The target was translation initiation factor IF-3 from Clostridium, possibly a single domain of it.

Target sequence: MAYEKELDLVMISPNANPPVCKIMDLGKYIYEQSKKEKEAKKKQKVTTLKEIRCSLTIEENDIAIKAKNARKFLLDGDKVKITVRFKGREAQLGHIGQRILENFVSKLEDVCVVEKPAKHEGRNMTMVVGPKKA

Starting nanobody, numbered sequentially along the chain: QVQLVETGGGLVQAGGSLRLSCATSGFISRSYEMGWYRQAPGKERELVASIFGTGSTFYADSVKGRFTISRDNAKNTISLEMNSLKPDDTAVYYCNIEDFGLGGSTNWGQGTQVTVSS

Folding the sequences together gives this model.
Amino acid sequence: MAYEKELDLVMISPNANPPVCKIMDLGKYIYEQSKKEKEAKKKQKVTTLKEIRCSLTIEENDIAIKAKNARKFLLDGDKVKITVRFKGREAQLGHIGQRILENFVSKLEDVCVVEKPAKHEGRNMTMVVGPKKA
Amino acid sequence: QVQLVETGGGLVQAGGSLRLSCATSGFISRSYEMGWYRQAPGKERELVASIFGTGSTFYADSVKGRFTISRDNAKNTISLEMNSLKPDDTAVYYCNIEDFGLGGSTNWGQGTQVTVSS
């Protein structure tokens, strides 16, 4: 019987009613699916996550300089994580940290979308912005 | 300059609700934060809630889960929905706009009294 030679019944549409199945070589099917996934990953543009760090005492000129750097990363297709670091009692000043992050975004509105809003985690407050998409 | 007019203050029993509104007029830059501060007798003015140009919000710990800030861009208003009010919420509530770019400025309303009786 040819059916003893490495052929399998494979469910390809399990949610159909009735389910759709095909007789095929399962090993070949798995190999081809894995190959498709590898080829898709190779064609995917590598997006990196750049980080920009600042303190609560950052001044407006320094914000502008760092925002200019963030703009370059965004125009290159990278995501940017903007981190405000707190020292000592500064951890109670989350509102000021959020204001700094919002100031950054205000300078980048034409090139970014906010992907992760400001979040206070321990001694850091972070926001992630990504490139605007068509 | 920016003009701010608060409404909605009043007297309410503990556990009750109020909705404050703030109408704005005049020029508002792109780098702004709008919000509500409050000042009780003998205390310093404190931030209650704010909303940024991006729509992001910030709440003081003392009001989280009870107060909600919202913005109506079409009417140039912000609102503060205050639920589960406590006597400790008694204060004059001030609407505020802060421009935090270069040459930034702060604008305040006249304030509206909120009194929460036990």
């Amino acid at each position: 019987m040819a059916y003893e030679k490495e052929l399998d019944l494979v469910m390809i549409s399990p949610n159909a009613n009735p389910p759709v199945c095909k007789i095929m070589d399962l090993g070949k099917y798995i190999y081809e699916q894995s190959k498709k996934e590898k080829e898709a990953k190779k064609k995917q543009k590598v997006t990196t996550l750049k980080e920009i760090r600042c303190s609560l005492t950052i001044e407006e000129n320094d914000i502008a300089i760092k925002a200019k750097n963030a703009r370059k990363f965004l125009l290159d297709g990278d995501k940017v994580k903007i981190t405000v670091r707190f020292k000592g009692r500064e951890a109670q000043l989350g509102h000021i940290g959020q204001r700094i992050l919002e100031n950054f975004v205000s300078k980048l509105e034409d090139v970014c979308v906010v992907e992760k809003p400001a979040k206070h985690e321990g001694r850091n407050m972070t926001m992630v912005v990504g490139p605007k998409k068509a | 300059q920016v003009q701010l007019v608060e409404t909605g203050g009043g007297l309410v029993q503990a556990g009750g609700s109020l909705r404050l509104s703030c109408a704005t007029s005049g020029f508002i830059s792109r780098s702004y934060e709008m919000g509500w501060y409050r000042q009780a007798p003998g205390k310093e003015r404190e931030l209650v809630a704010s909303i940024f140009g991006t729509g992001s919000t910030f709440y003081a710990d003392s009001v989280k889960g009870r107060f909600t800030i919202s913005r109506d861009n079409a009417k140039n208003t912000i609102s503060l929905e205050m639920n589960s009010l406590k006597p400790d919420d008694t204060a004059v509530y001030y609407c505020n706009i802060e421009d935090f770019g270069l040459g930034g400025s702060t604008n305040w309303g006249q304030g509206t009294q909120v009194t929460v009786s036990s």

All structures and binding outcomes here were predicted by computation, and none was measured experimentally.

## Candidate 1: S31R

S31R, in the binder's CDR1, made no appreciable difference to predicted binding. The serine had hydrogen-bonded to target S106, which the much longer arginine only grazed, and binder E98 stopped packing against target R99. Neither contact appeared essential. The starting design remained the baseline.

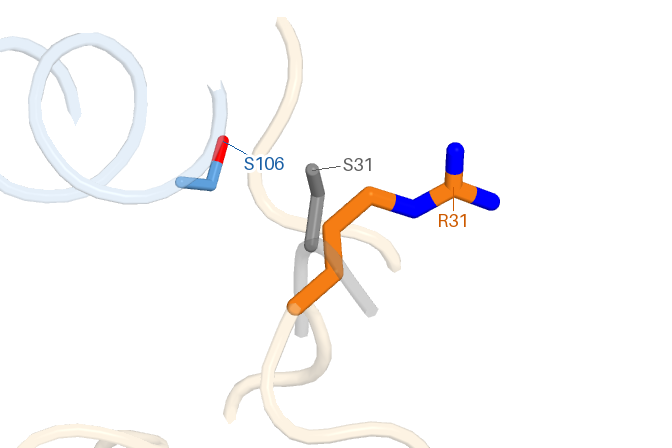
S31R near target S106, with the old side chain in gray, the new one in orange and target residues in blue. Only one of the repeated predictions is pictured each time, with dashes for its possible hydrogen bonds; only those that persist from model to model count as bonds in the text.

## Candidate 2: R30G

R30G in CDR1 gave a predicted loss and was dropped. The arginine had formed a salt bridge with E109, in a target loop, and with glycine the binder could not be placed reliably. Removing the charge and loosening the backbone may both have contributed.

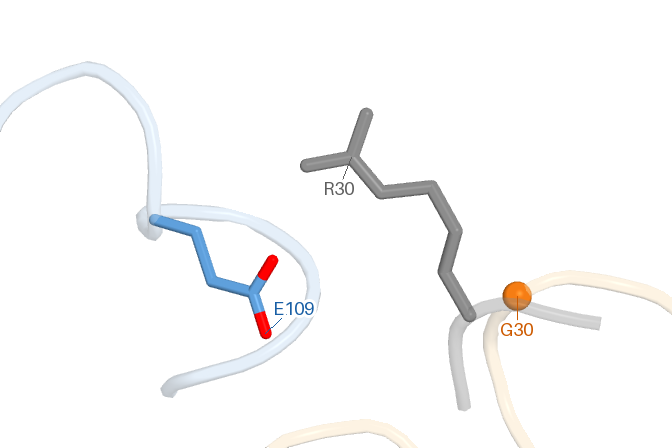
R30G and target E109.

## Candidate 3: E98F

E98F in CDR3 produced a large predicted gain and became the baseline. The glutamate had both packed against target R99 and formed a salt bridge with it. Phenylalanine kept only the packing, while binder S50 gained a hydrogen bond to target H95. An aromatic face can lie favorably against arginine, and binder E33 already supplied a countercharge, so a ring probably served better than a second acid.

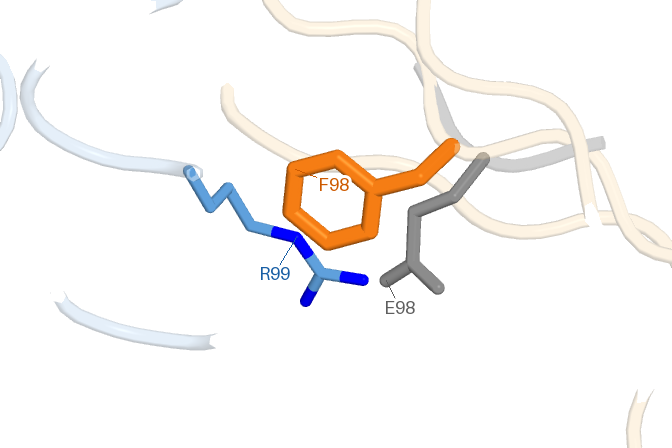
E98F beside target R99.

## Candidate 4: F58I and F98L

Combining F58I in CDR2 with F98L in CDR3 was computed to be strongly unfavorable, and the pair was discarded. Binder F58 had rested against target G94, H95 and Q98, and F98 against R99, all along one helix. With both rings replaced by aliphatic groups, no dependable binding mode emerged. This candidate alone could not apportion the damage.

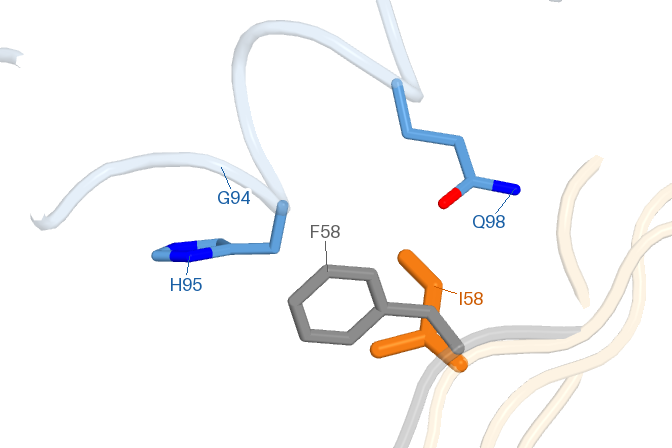
F58I with target G94, H95 and Q98.

## Candidate 5: F100I

By the score, F100I in CDR3 was level with the baseline, which stayed in place. Isoleucine preserved the packing against target E102 and N103 but no longer reached R99, and binder S50 lost its bond to target H95. A smaller hydrophobic group evidently sufficed here.

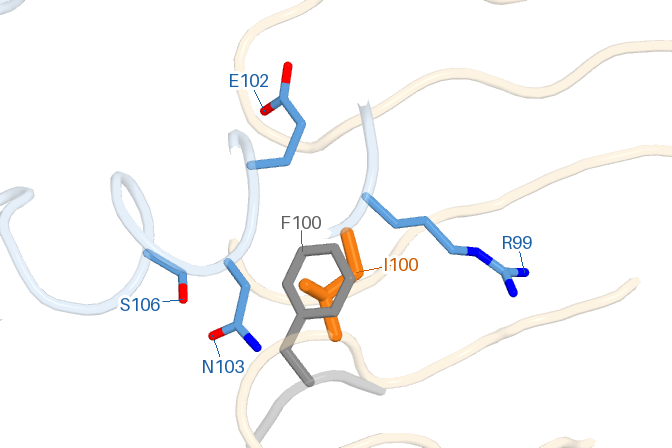
F100I among target R99, E102, N103 and S106.

## Candidate 6: T57I

The CDR2 substitution T57I was inferior by the score and was not kept. The backbone of binder T57 had hydrogen-bonded to target Q98, whereas isoleucine made only marginal contact. Binder S50 also lost target H95, and binder T54 lost target V105. Since the original bond came from the backbone, the effect was probably indirect, through a small shift of the loop.

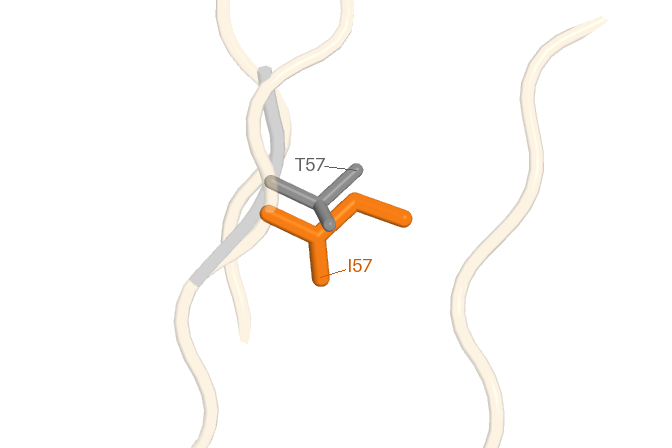
T57I, with no target residue near enough to be drawn.

## Candidate 7: E33Y

A large predicted loss followed E33Y in CDR1, so the baseline stood. The glutamate had packed against and hydrogen-bonded to target H95 while forming a salt bridge with R99. In the variant the binder sat differently, with tyrosine lying against V114, on a target strand, and hydrogen-bonding to its backbone. A bulky, neutral ring apparently could not replace the acid that held the original arrangement together.

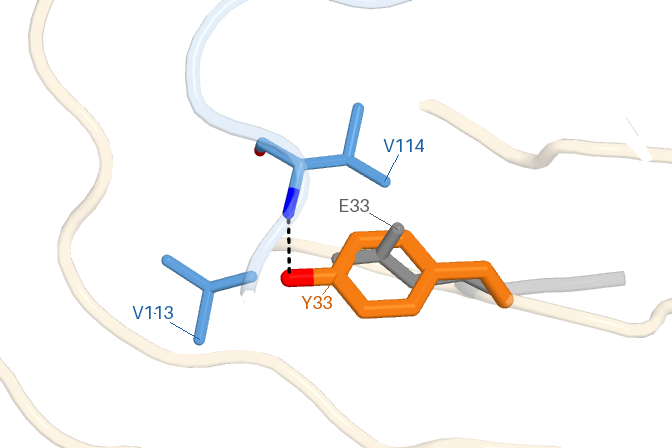
E33Y near target V113 and V114, with the old binder laid onto the new pose.

## Candidate 8: S31N

S31N in CDR1 was computed to be unfavorable and was set aside. Serine only brushed target S106 in this baseline, while asparagine packed against it and hydrogen-bonded to target E109. However, the contacts of binder S50 with target H95 and binder T54 with target V105 disappeared. The local additions may have come at the expense of CDR2's fit.

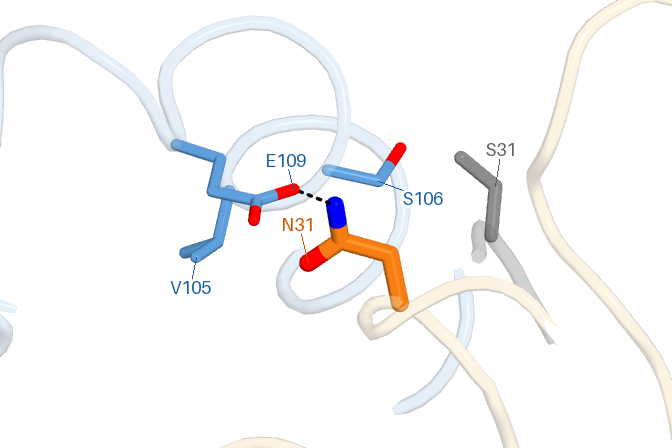
S31N with target V105, S106 and E109.

## Candidate 9: R30K and T57I

R30K in CDR1 together with T57I in CDR2 gave a predicted loss, and neither was retained. Lysine scarcely reached target E109, arginine's salt-bridge partner, and the backbone bond to target Q98 was gone. Binder S50 and T54 lost the same contacts as with T57I alone, so that substitution could have accounted for the result.

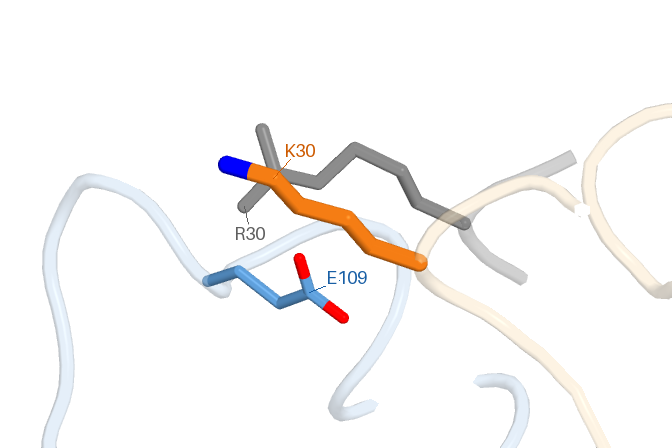
R30K and target E109.

## Candidate 10: F58I

On its own, F58I in CDR2 was computed to be neutral, leaving the baseline unchanged. Isoleucine still covered target H95 and Q98, though not G94, and the hydrogen bonds from binder S50 and T57 lapsed. This tolerance suggested that candidate 4 had suffered from F98L, or from losing both rings at once.

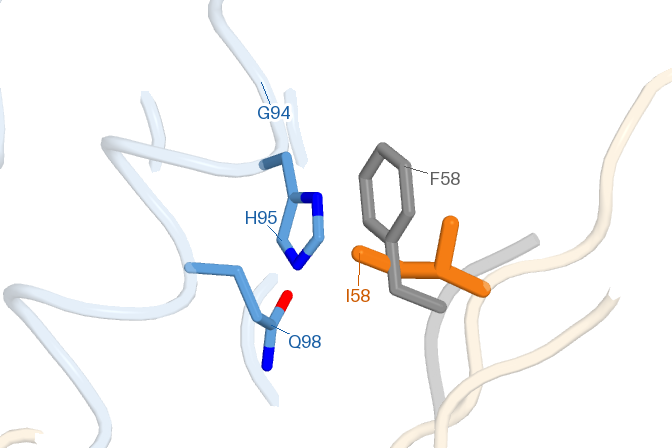
F58I against target G94, H95 and Q98.

## Candidate 11: S31P and E33G

The CDR1 pair S31P and E33G was far inferior by the score and was rejected. No convincing complex was obtained. Binder S31 had hardly engaged target S106, but glycine removed the side chain that E33 had offered to target H95 and R99. That was the likelier cause, given E33Y, although proline could also have distorted the loop.

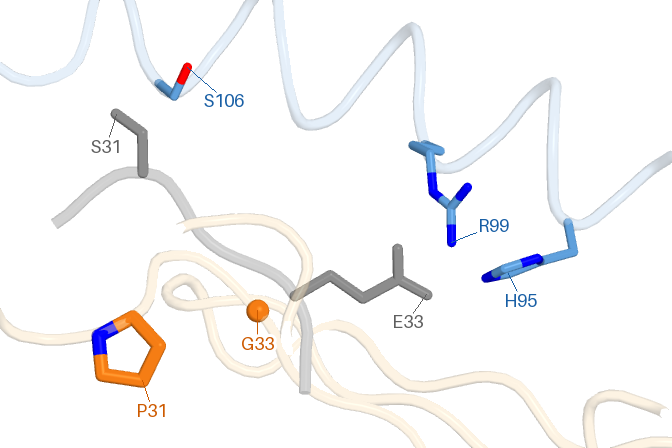
S31P and E33G with target H95, R99 and S106, the variant laid onto the earlier design's pose.

## Candidate 12: S50G

With S50G in CDR2 came a predicted loss, and serine was kept. Glycine had no hydroxyl to bond with target H95 and made no lasting contact. Binder T54 also lost target V105, while framework Y37 gained a hydrogen bond to target R99. Other candidates had shed the S50 bond without penalty, so added backbone flexibility may have mattered too.

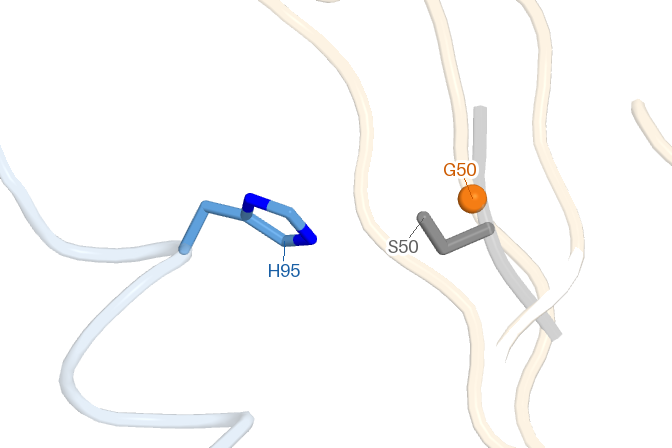
S50G beside target H95.

## Candidate 13: F58L and F98S

Pairing F58L in CDR2 with F98S in CDR3 led to a large predicted loss, and the baseline held. The rings that had covered target G94, H95, Q98 and R99 were gone, and the binder's placement became uncertain. Because position 58 had tolerated isoleucine, suspicion fell mainly on the small, polar serine at 98, though neither substitution was tested alone.

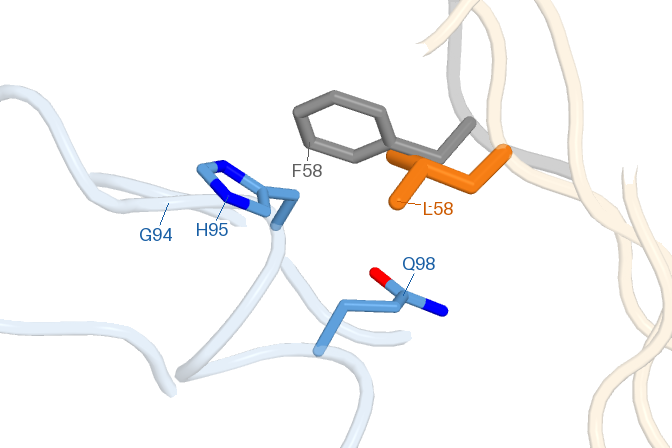
F58L with target G94, H95 and Q98.

## Candidate 14: F98I

F98I in CDR3 was computed to be unfavorable and was not adopted. Isoleucine made only glancing contact with target R99. Binder S31 picked up contacts with target S106 and E109, but binder T54, S56 and T57 lost theirs with V105, E102 and Q98, respectively. Hydrophobicity alone seemed insufficient, and the flat ring probably helped seat the binder on the helix.

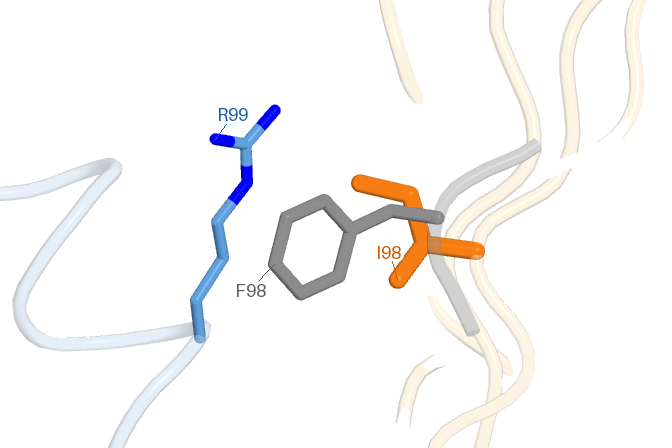
F98I next to target R99.

## Candidate 15: R30K and L102T

R30K in CDR1 with L102T in CDR3 was superior by the score, and both entered the baseline. Lysine kept the salt bridge to target E109 and also packed against it. Neither leucine nor threonine at binder position 102 touched the target consistently. Binder F100 gained target S106, while binder F58 lost target G94. The credit could not be divided, particularly as lysine had engaged E109 poorly in candidate 9.

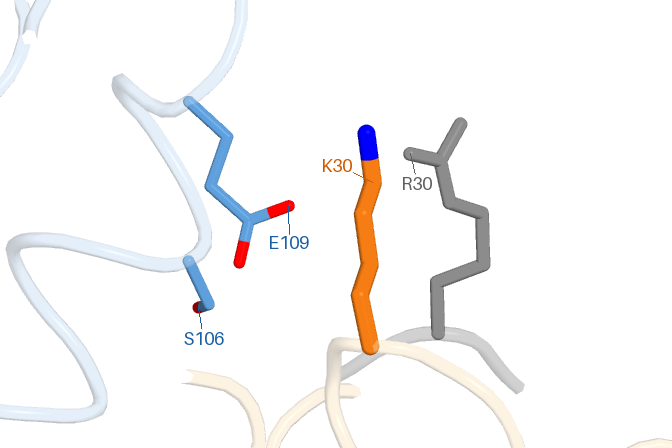
R30K with target S106 and E109.

## Candidate 16: T57H and F58Q

The adjacent CDR2 substitutions T57H and F58Q were computed to be highly unfavorable and were abandoned. Position 57 lost its backbone bond to target Q98, although glutamine at 58 contacted both H95 and Q98. Binder S31 and Y37 gained hydrogen bonds, but binder E33 lost its bond to H95, and K30 and T54 lost packing against target E109 and E102. The disturbance appeared to spread across the interface, and either substitution could have caused it.

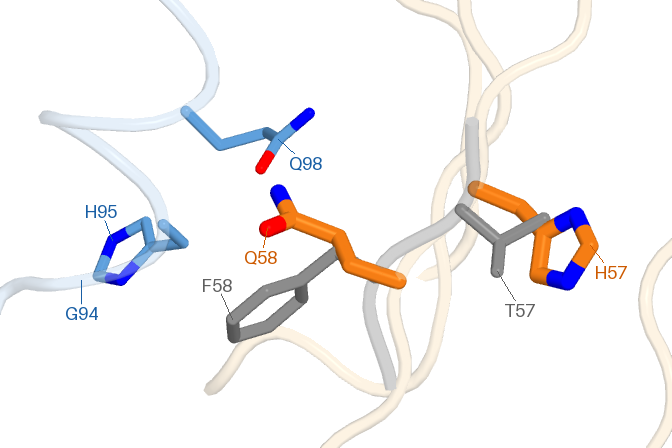
T57H and F58Q with target G94, H95 and Q98.

## Candidate 17: F100Y and G104T

F100Y and G104T, both in CDR3, yielded a predicted gain and were carried into the baseline. Tyrosine kept the packing against target E102, N103 and S106 but gave up R99, and position 104 remained without a stable contact. Binder F58 regained target G94, while binder S56 lost its bond to E102. These contacts did not clearly explain the result. Tyrosine may have suited the polar surface, or threonine may have stiffened the loop.

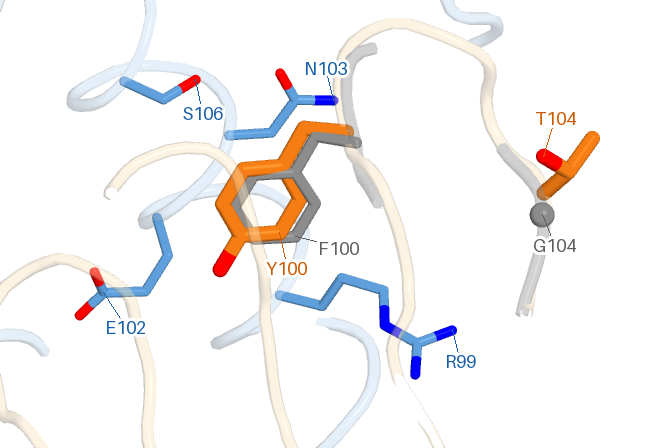
F100Y and G104T with target R99, E102, N103 and S106.

## Candidate 18: T57I and G101K

T57I in CDR2 plus G101K in CDR3 brought neither a predicted gain nor a loss, and the baseline was retained. Isoleucine again forfeited the backbone bond to target Q98, and lysine, like glycine, only skimmed target E60. Binder Y37 gained a hydrogen bond to target R99. That bond, the lysine or the altered baseline might have offset the earlier cost of T57I.

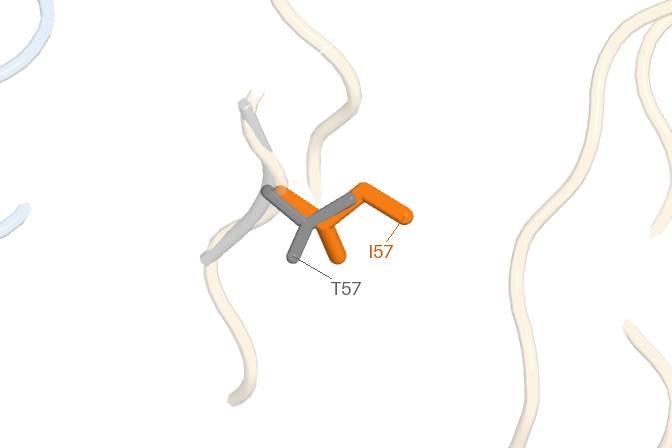
T57I, with no target residue within drawing range.

## The final design

Candidate 17 was the best overall, carrying R30K, E98F, F100Y, L102T and G104T. It represented a large predicted gain over the start, with an interface modelled at moderate confidence.

Final sequence: QVQLVETGGGLVQAGGSLRLSCATSGFISKSYEMGWYRQAPGKERELVASIFGTGSTFYADSVKGRFTISRDNAKNTISLEMNSLKPDDTAVYYCNIFDYGTGTSTNWGQGTQVTVSS

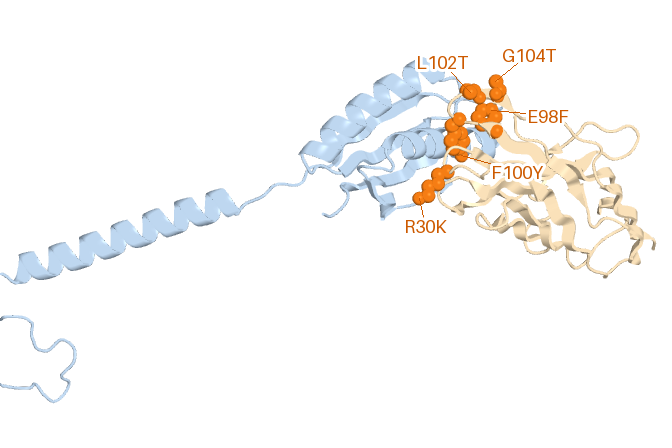
The final complex, with the target in pale blue, the binder in pale orange and side chains that differ from the start as orange spheres.

The predictions favored a binder centered on the target helix bearing H95, Q98, R99 and E102. The clearest preferences were an acid at binder position 33, engaging H95 and R99, and phenylalanine at 98, against R99. Binder L47, F52 and F58 added packing along this helix, with isoleucine tolerated at 58. Small hydroxyl-bearing residues completed the surface: S50 bonded to H95, T54 to E102, and T57, through its backbone, to Q98.

Toward the edge, the predictions favored a long, basic residue at binder position 30 near target E109, although the final lysine showed packing without a salt bridge. Position 100 accepted an aromatic or branched hydrophobic group against target E102 and N103. The changes to avoid were removing the acid at 33 or the ring at 98, placing glycine at 30 or 50, and, less consistently, replacing T57. Extra contacts from position 31 brought no predicted benefit when CDR2 lost its own.